Engineer: This site on a bacterial HTH hxlR-type domain-containing protein mixes greasy helical surface with charged side chains and loops. How does an 89-residue minibinder cover the hydrophobic parts while satisfying the polar ones?

The target sequence is MASFDLLGRRWTLRIVCELSKEPLGFSELRRRASNMSKSVLSLRLHELVEAKVVHRDEASSAYSLTPLGKSLYLALEPLFTWSNEWAAALGADPDDSHHSEPA

The starting binder is SSSSSSSRIAKVIFLEANFFFGRLLRRNPGDARLRRILRRINREQRRILRLPADEAEEAADRLMRSIRRIAEAAYPDDEDIAEFFEDED

Folding the sequences together gives this model.
């Protein structure tokens, strides 16, 4: 699969951010993530566990970041900055005069 | 929430959107509507990230709902757009 599956999916990195502060159970994580769909959250958590970014504790059912997940979290700020530079480059249209762009 | 940090939640909302729409535009490089969406996300986030963290998160969510309506109206048969915005609130 392409390396961007985790980056371009909605909610995935938001979950990483919420878990960066403390382990959270499913219901509290859902509540902090704007009460997103239960089925979508379940799928995202499954994917993050399979990718070794998140760990689910069997006894408490709490989710937490693994060491790999913490490393990913620390990379998000420079990645956010880079993503804006990339988006600006892709959005530039200075040579094509098909029409004016509204604000 | 922390006392002086800008909203990391809002930032990752924009990060996810940048990658999704950037990838979609790469596959459709002449698509002016996709380019306009990406430009709007870039422009709006500067304003949004100056808001207090709670307000920034809500404003980012509101922007993404607006972008969803525009994208789904413009590309009603696009499976990637439908999947990206698949949630049940």
């Amino acid at each position: 699969m392409a390396s961007f599956d985790l980056l371009g999916r909605r909610w995935t990195l938001r979950i990483v951010c919420e878990l960066s502060k403390e382990p959270l159970g499913f219901s509290e994580l859902r509540r902090r993530a704007s009460n997103m769909s239960k089925s979508v959250l379940s799928l995202r958590l499954h994917e993050l566990v399979e990718a070794k970014v998140v760990h689910r504790d069997e006894a408490s059912s709490a989710y937490s970041l693994t060491p790999l997940g913490k490393s990913l979290y620390l990379a998000l700020e420079p990645l956010f900055t880079w993503s804006n530079e990339w988006a600006a480059a892709l959005g530039a249209d200075p040579d094509d005069s098909h029409h004016s762009e509204p604000a | 929430s922390s006392s002086s940090s800008s909203s990391r939640i809002a930032k990752v909302i924009f990060l996810e959107a940048n990658f999704f729409f950037g990838r979609l535009l790469r596959r459709n490089p002449g698509d002016a509507r996709l380019r306009r969406i990406l430009r709007r996300i870039n422009r709006e986030q500067r304003r949004i990230l100056r808001l207090p963290a709670d307000e920034a998160e809500e404003a980012a969510d509101r922007l993404m709902r607006s972008i969803r309506r525009i994208a789904e109206a413009a590309y009603p048969d696009d499976e990637d757009i439908a999947e990206f915005f698949e949630d049940e609130d």

Analyst: The binder lays its first helix across the site, supported by its second and third helices and its tail. Every structure and effect on binding here is computed rather than measured.

Engineer: Is K11->R with N42->Q expected to increase the binder's affinity?

Analyst: No, a decrease is expected. In the binder's first helix, R11 keeps lysine's salt bridge to target E77 but fits less closely against it. Binder Q42 gains a hydrogen bond to target N84, while binder N18 loses its bonds to target S83 and N84. That exchange may be a poor one.

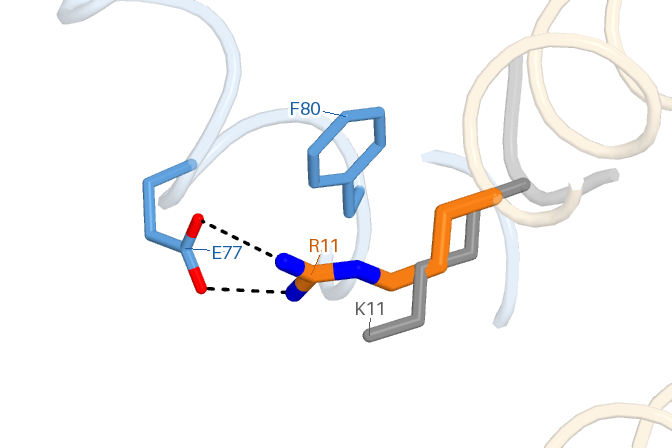
K11->R beside target E77 and F80, with the old side chain gray, the new one orange and target residues blue. Each close-up shows one of several predicted models, with close polar atoms joined by dashes; the text follows the consensus of the predictions, so the two can differ.

Engineer: Does K11->R with E88->K reduce the binder's hold?

Analyst: Yes, the predicted hold is reduced. K88, in the binder's tail, gains a backbone hydrogen bond with target S37, but binder N18 again loses target S83. Both mutants share the arginine, which casts suspicion on it without isolating it.

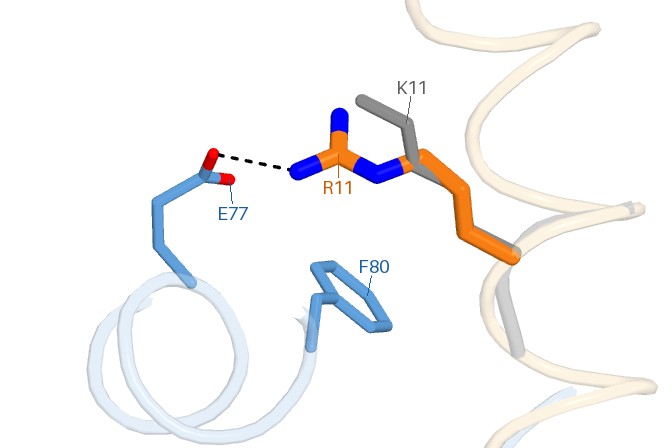
K11->R with target E77 and F80.

Engineer: Will E16->W with D61->Q let the binder engage more strongly?

Analyst: No, far less strongly in the prediction, which finds no reliable bound arrangement. Binder E16 normally hydrogen-bonds to the backbone of target W11, T12 and L13, apparently capping the start of a helix, which tryptophan cannot do. Binder D61, in the third helix, also gives up the charge that pairs with target R14. Either loss could matter.

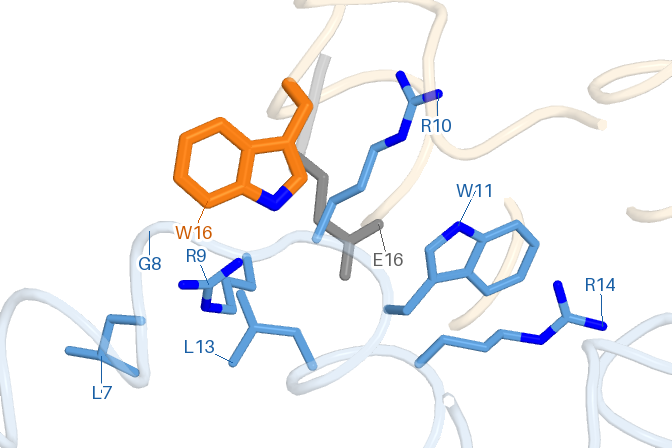
E16->W near target R10, W11, L13 and R14.

Engineer: Is N18->D with F20->L favourable for binding?

Analyst: No, it is predicted to be very unfavourable. Binder D18 keeps the hydrogen bond to target S83 but loses the one to N84, perhaps because aspartate cannot donate as an amide can. Binder F20 only grazes target G8, and leucine finds no lasting partner. The costs cannot be separated.

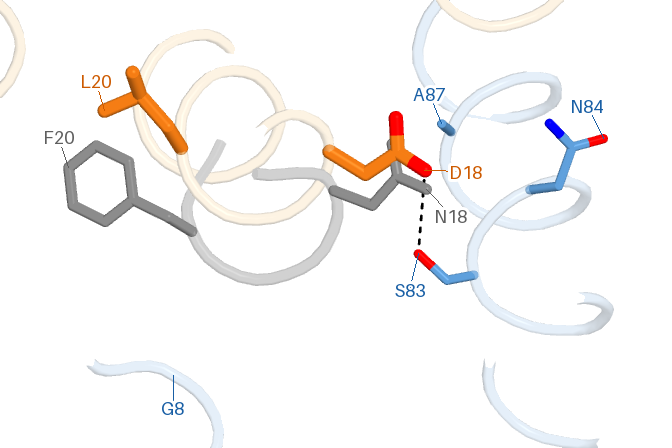
N18->D and F20->L with target G8, S83, N84 and A87.

Engineer: How would F19->I with L49->M change engagement?

Analyst: It weakens predicted engagement. Binder F19 rests among target L7, L79, W82, S83 and W86, whereas isoleucine just brushes L7 and W86. In the binder's second helix, M49 loses leucine's contact with target F80. Hydrophobic character alone does not seem to guarantee a fit.

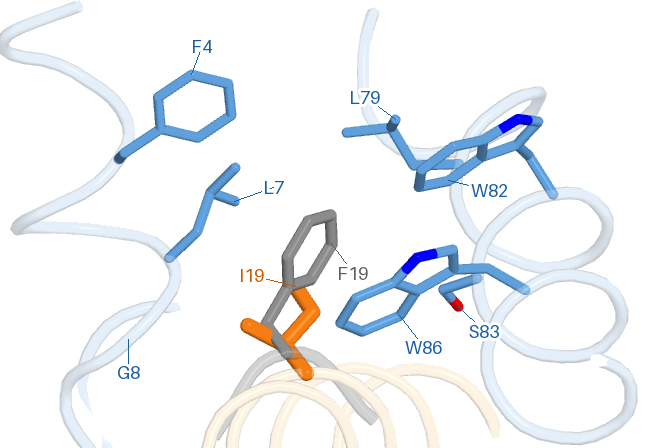
F19->I among target L7, L79, W82, S83 and W86.

Engineer: Is D87->G with D89->Q expected to increase affinity?

Analyst: Yes, an increase is expected. In the binder's tail, G87 trades aspartate's salt bridge to target R10 for a backbone-to-backbone hydrogen bond with target S37, and Q89 settles against target N35. Binder E88 takes over R10, and the binder also gains a backbone hydrogen bond between its E86 and target W11. Glycine's flexibility may permit this rearrangement, though neither substitution is isolated. This mutant becomes the parent sequence.

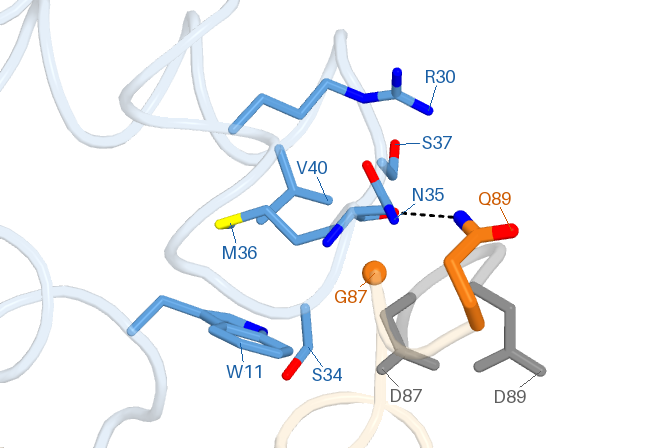
D87->G and D89->Q near target W11, N35, S37 and V40.

Engineer: Does R23->A with F84->L reduce the hold?

Analyst: Yes, the modelled hold is looser. Binder position 23 loses its salt bridge to target D5, and L84, in the fourth helix, scarcely reaches target R10, which phenylalanine lay against. An aromatic face suits arginine, so that loss may contribute.

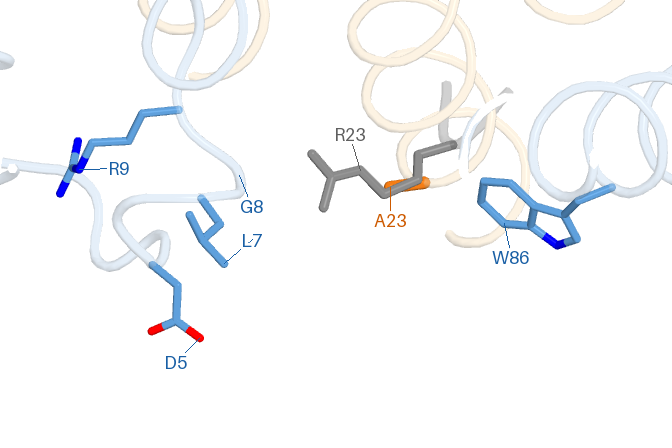
R23->A near target D5 and W86.

Engineer: Will E16->T with F84->Y make the binder engage more strongly?

Analyst: No, less strongly, as computed. Binder Y84 preserves the contact with target R10. Binder T16 also touches R10 but loses glutamate's hydrogen bonds to the target backbone from W11 through R14. Being short and uncharged, threonine is the likelier cause.

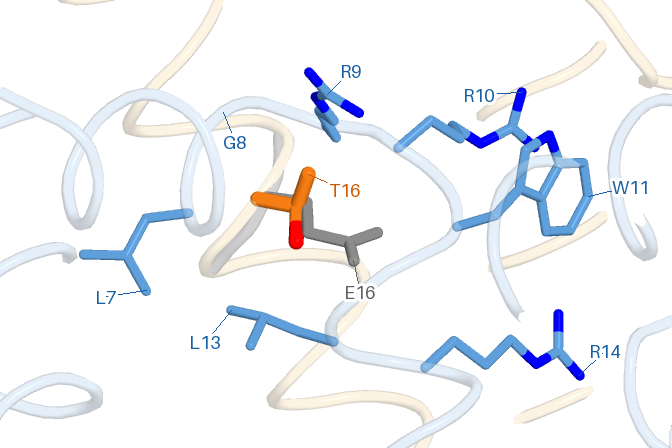
E16->T beside target R10, W11, L13 and R14.

Engineer: Is L15->F with E86->D a favourable change?

Analyst: No, the prediction is unfavourable. Binder F15 keeps leucine's contacts with target L13, L79 and F80 and adds S83, but binder E16 and N18 each lose some contact, suggesting that the ring crowds its neighbours. The shorter D86 in the binder's tail also loses target V40.

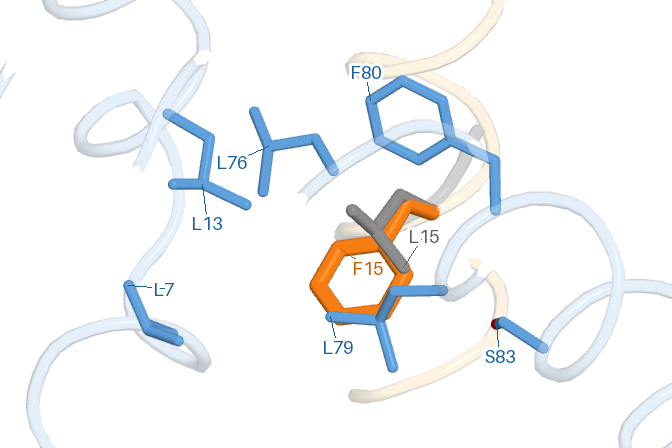
L15->F among target L13, L79, F80 and S83.

Engineer: How would R8->M change engagement?

Analyst: It strengthens predicted engagement. Near the start of the binder's first helix, arginine lies against target Y73 and hydrogen-bonds to it. Methionine gives up that bond but nestles among target C17, Y73, L76 and E77, and binder V12 now reaches L76 too. This patch apparently prefers a flexible nonpolar chain. M8 joins the parent sequence.

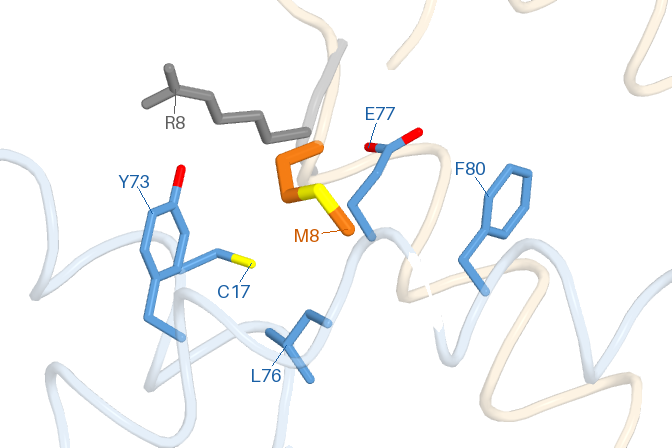
R8->M among target C17, Y73, L76 and E77.

Engineer: Is V12->A with F20->Y expected to increase affinity?

Analyst: No, a decrease is expected. Binder V12 touches target L13, R14, C17 and L76, while alanine keeps only L13, probably leaving a gap. Binder Y20 has no stable target contact, but phenylalanine had little to lose.

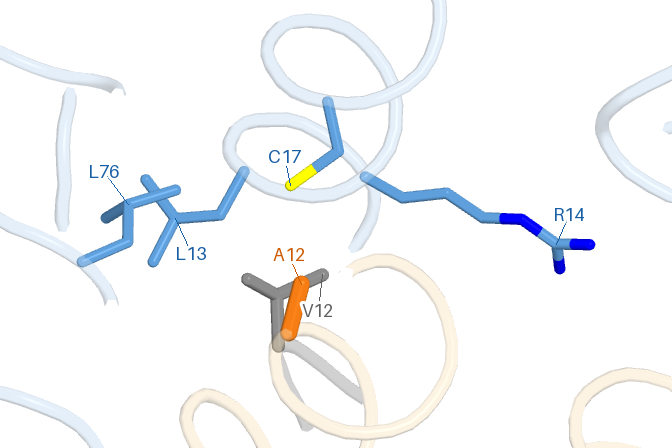
V12->A with target L13, R14, C17 and L76.

Engineer: Does K11->G with L38->I reduce the hold?

Analyst: Yes, the predicted hold is greatly reduced. Glycine removes the salt bridge to target E77 and nearly all contact with target F80, and may destabilise the binder's helix. In the binder's second helix, I38 only skims target A87, where leucine sat snugly.

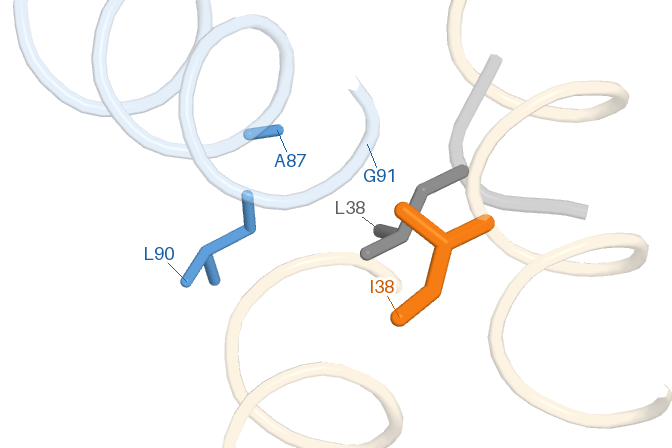
L38->I near target A87, L90 and G91.

Engineer: Will L25->M let the binder engage more strongly?

Analyst: No, about as strongly, by the prediction. Both side chains meet target L90, although binder R26 loses its own contact there. The spot seems to accept either nonpolar shape. The parent sequence keeps leucine.

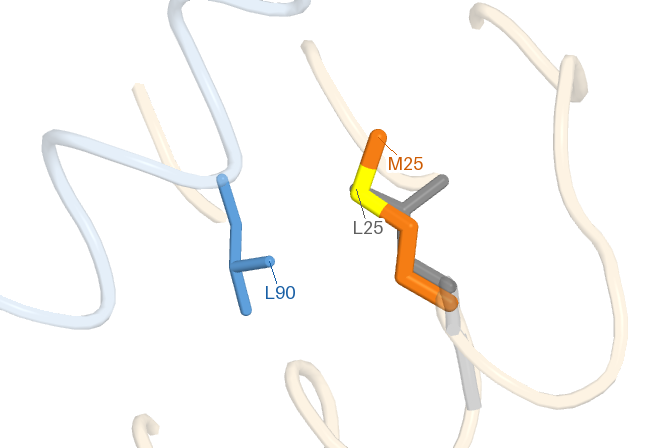
L25->M beside target L90.

Engineer: Is K11->Y favourable for binding?

Analyst: No, it is predicted to be very unfavourable. Tyrosine touches target F80 and S83 but forfeits the salt bridge to target E77. The binder shifts, and its L15 loses target L13 and L79. This lone substitution suggests that lysine's slim, charged chain helps set the helix's position.

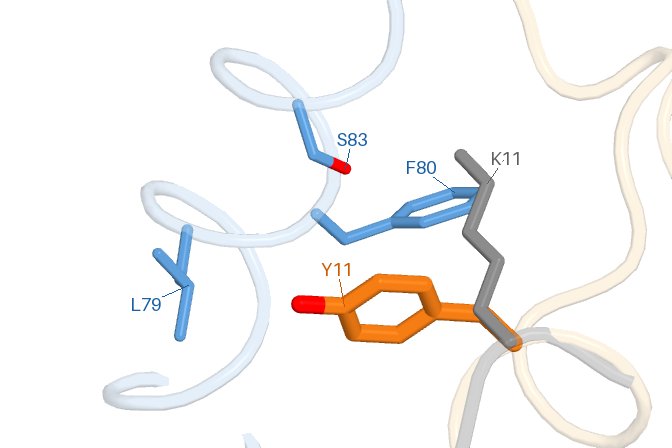
K11->Y near target L79, F80 and S83, with the old binder laid onto the new pose.

Engineer: How would L15->N with E57->R change engagement?

Analyst: It sharply weakens modelled engagement. Binder N15 keeps target F80 but loses L13 and L79, placing a polar amide in greasy surroundings. In the binder's third helix, R57 turns repulsion from target E18 into a salt bridge but approaches the positive target R14. The hydrophobic loss plausibly dominates.

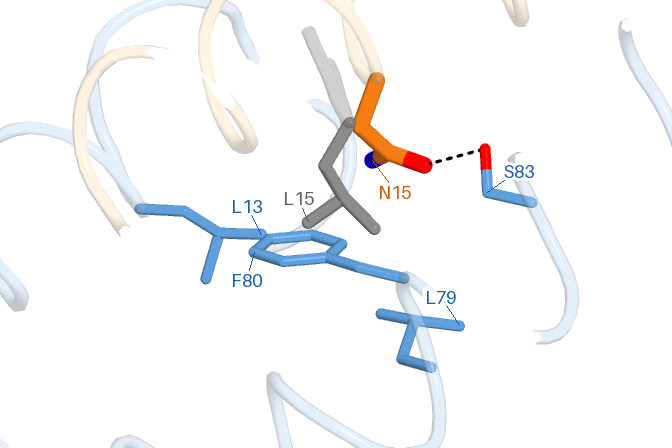
L15->N among target L13, L79, F80 and S83.

Engineer: Is F19->L with R26->V expected to increase affinity?

Analyst: Yes, an increase is expected. Binder L19 sits against target L7 and W86, which isoleucine only brushed, but gives up L79, W82 and S83. Binder V26 touches target L90, as arginine did. Binder I13 now meets target R14, and binder E16 regains its bond to that residue's backbone, while binder R23 loses target D5. The helix may seat better, but the contacts do not clearly explain the gain. Both substitutions enter the parent sequence.

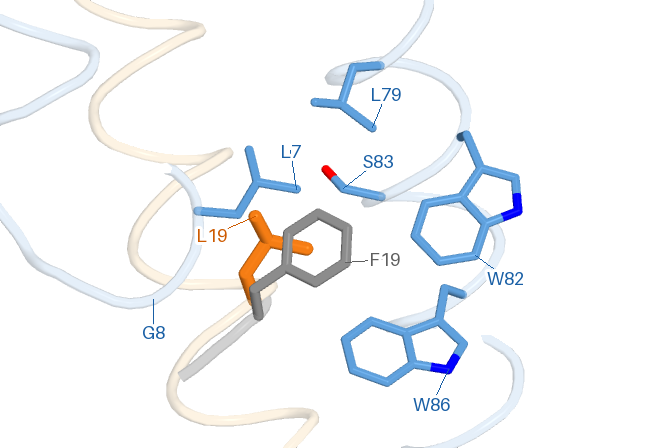
F19->L among target L7, L79, W82, S83 and W86.

Engineer: Does I9->H with E16->Q reduce the hold?

Analyst: Yes, the computed hold is much weaker. Binder H9 gains a hydrogen bond to target E18 but loses isoleucine's contact with target K21. Binder Q16 abandons the target backbone from W11 through R14 and bonds to that of L6 and R9. Glutamine is about glutamate's size, which suggests that the charge matters, though H9 may share the blame.

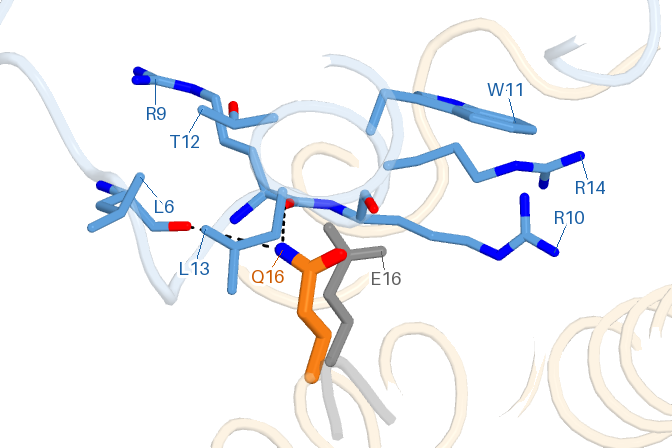
E16->Q near target L6, R9 and W11 through R14.

Engineer: Which design comes out best overall?

Analyst: The one carrying R8->M, F19->L, R26->V, D87->G and D89->Q. It is predicted to bind far better than the start, with a confidently modelled interface.

Its sequence is SSSSSSSMIAKVIFLEANLFFGRLLVRNPGDARLRRILRRINREQRRILRLPADEAEEAADRLMRSIRRIAEAAYPDDEDIAEFFEGEQ

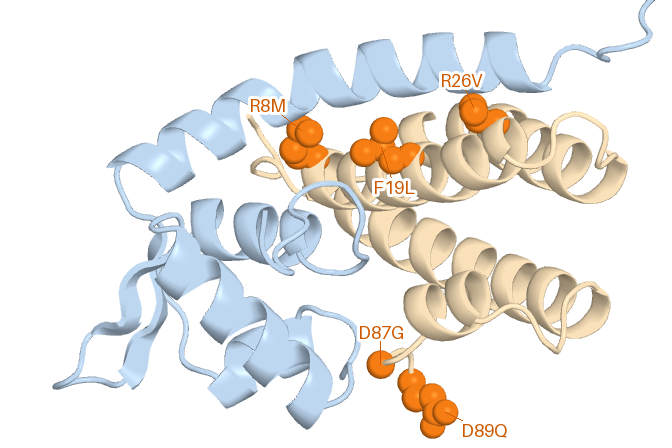
The whole final complex, with the target pale blue, the binder pale orange and side chains that differ from the start as orange spheres.

Engineer: What does this target want from a binder?

Analyst: The predictions favour a first helix with well-fitted nonpolar side chains: binder M8 and V12 around target C17 and L76, binder L15 against target L13, L79 and F80, and binder L19 against target L7 and W86. Binder position 25 accepts leucine or methionine beside target L90.

They also favour precise polar partners: binder K11 for target E77, binder E16 for the target backbone from W11 through R14, and binder N18 for target S83 and N84. Further along, the best design pairs binder D61 with target R14, sets binder F84 and E88 against target R10, and uses binder G87 to meet the backbone of target S37.

On the binder, the predictions argue against replacing K11 or E16, shrinking V12, and making position 15 polar or bulkier. Of those warnings, only tyrosine at position 11 rests on a lone substitution; the rest are inferred from pairs.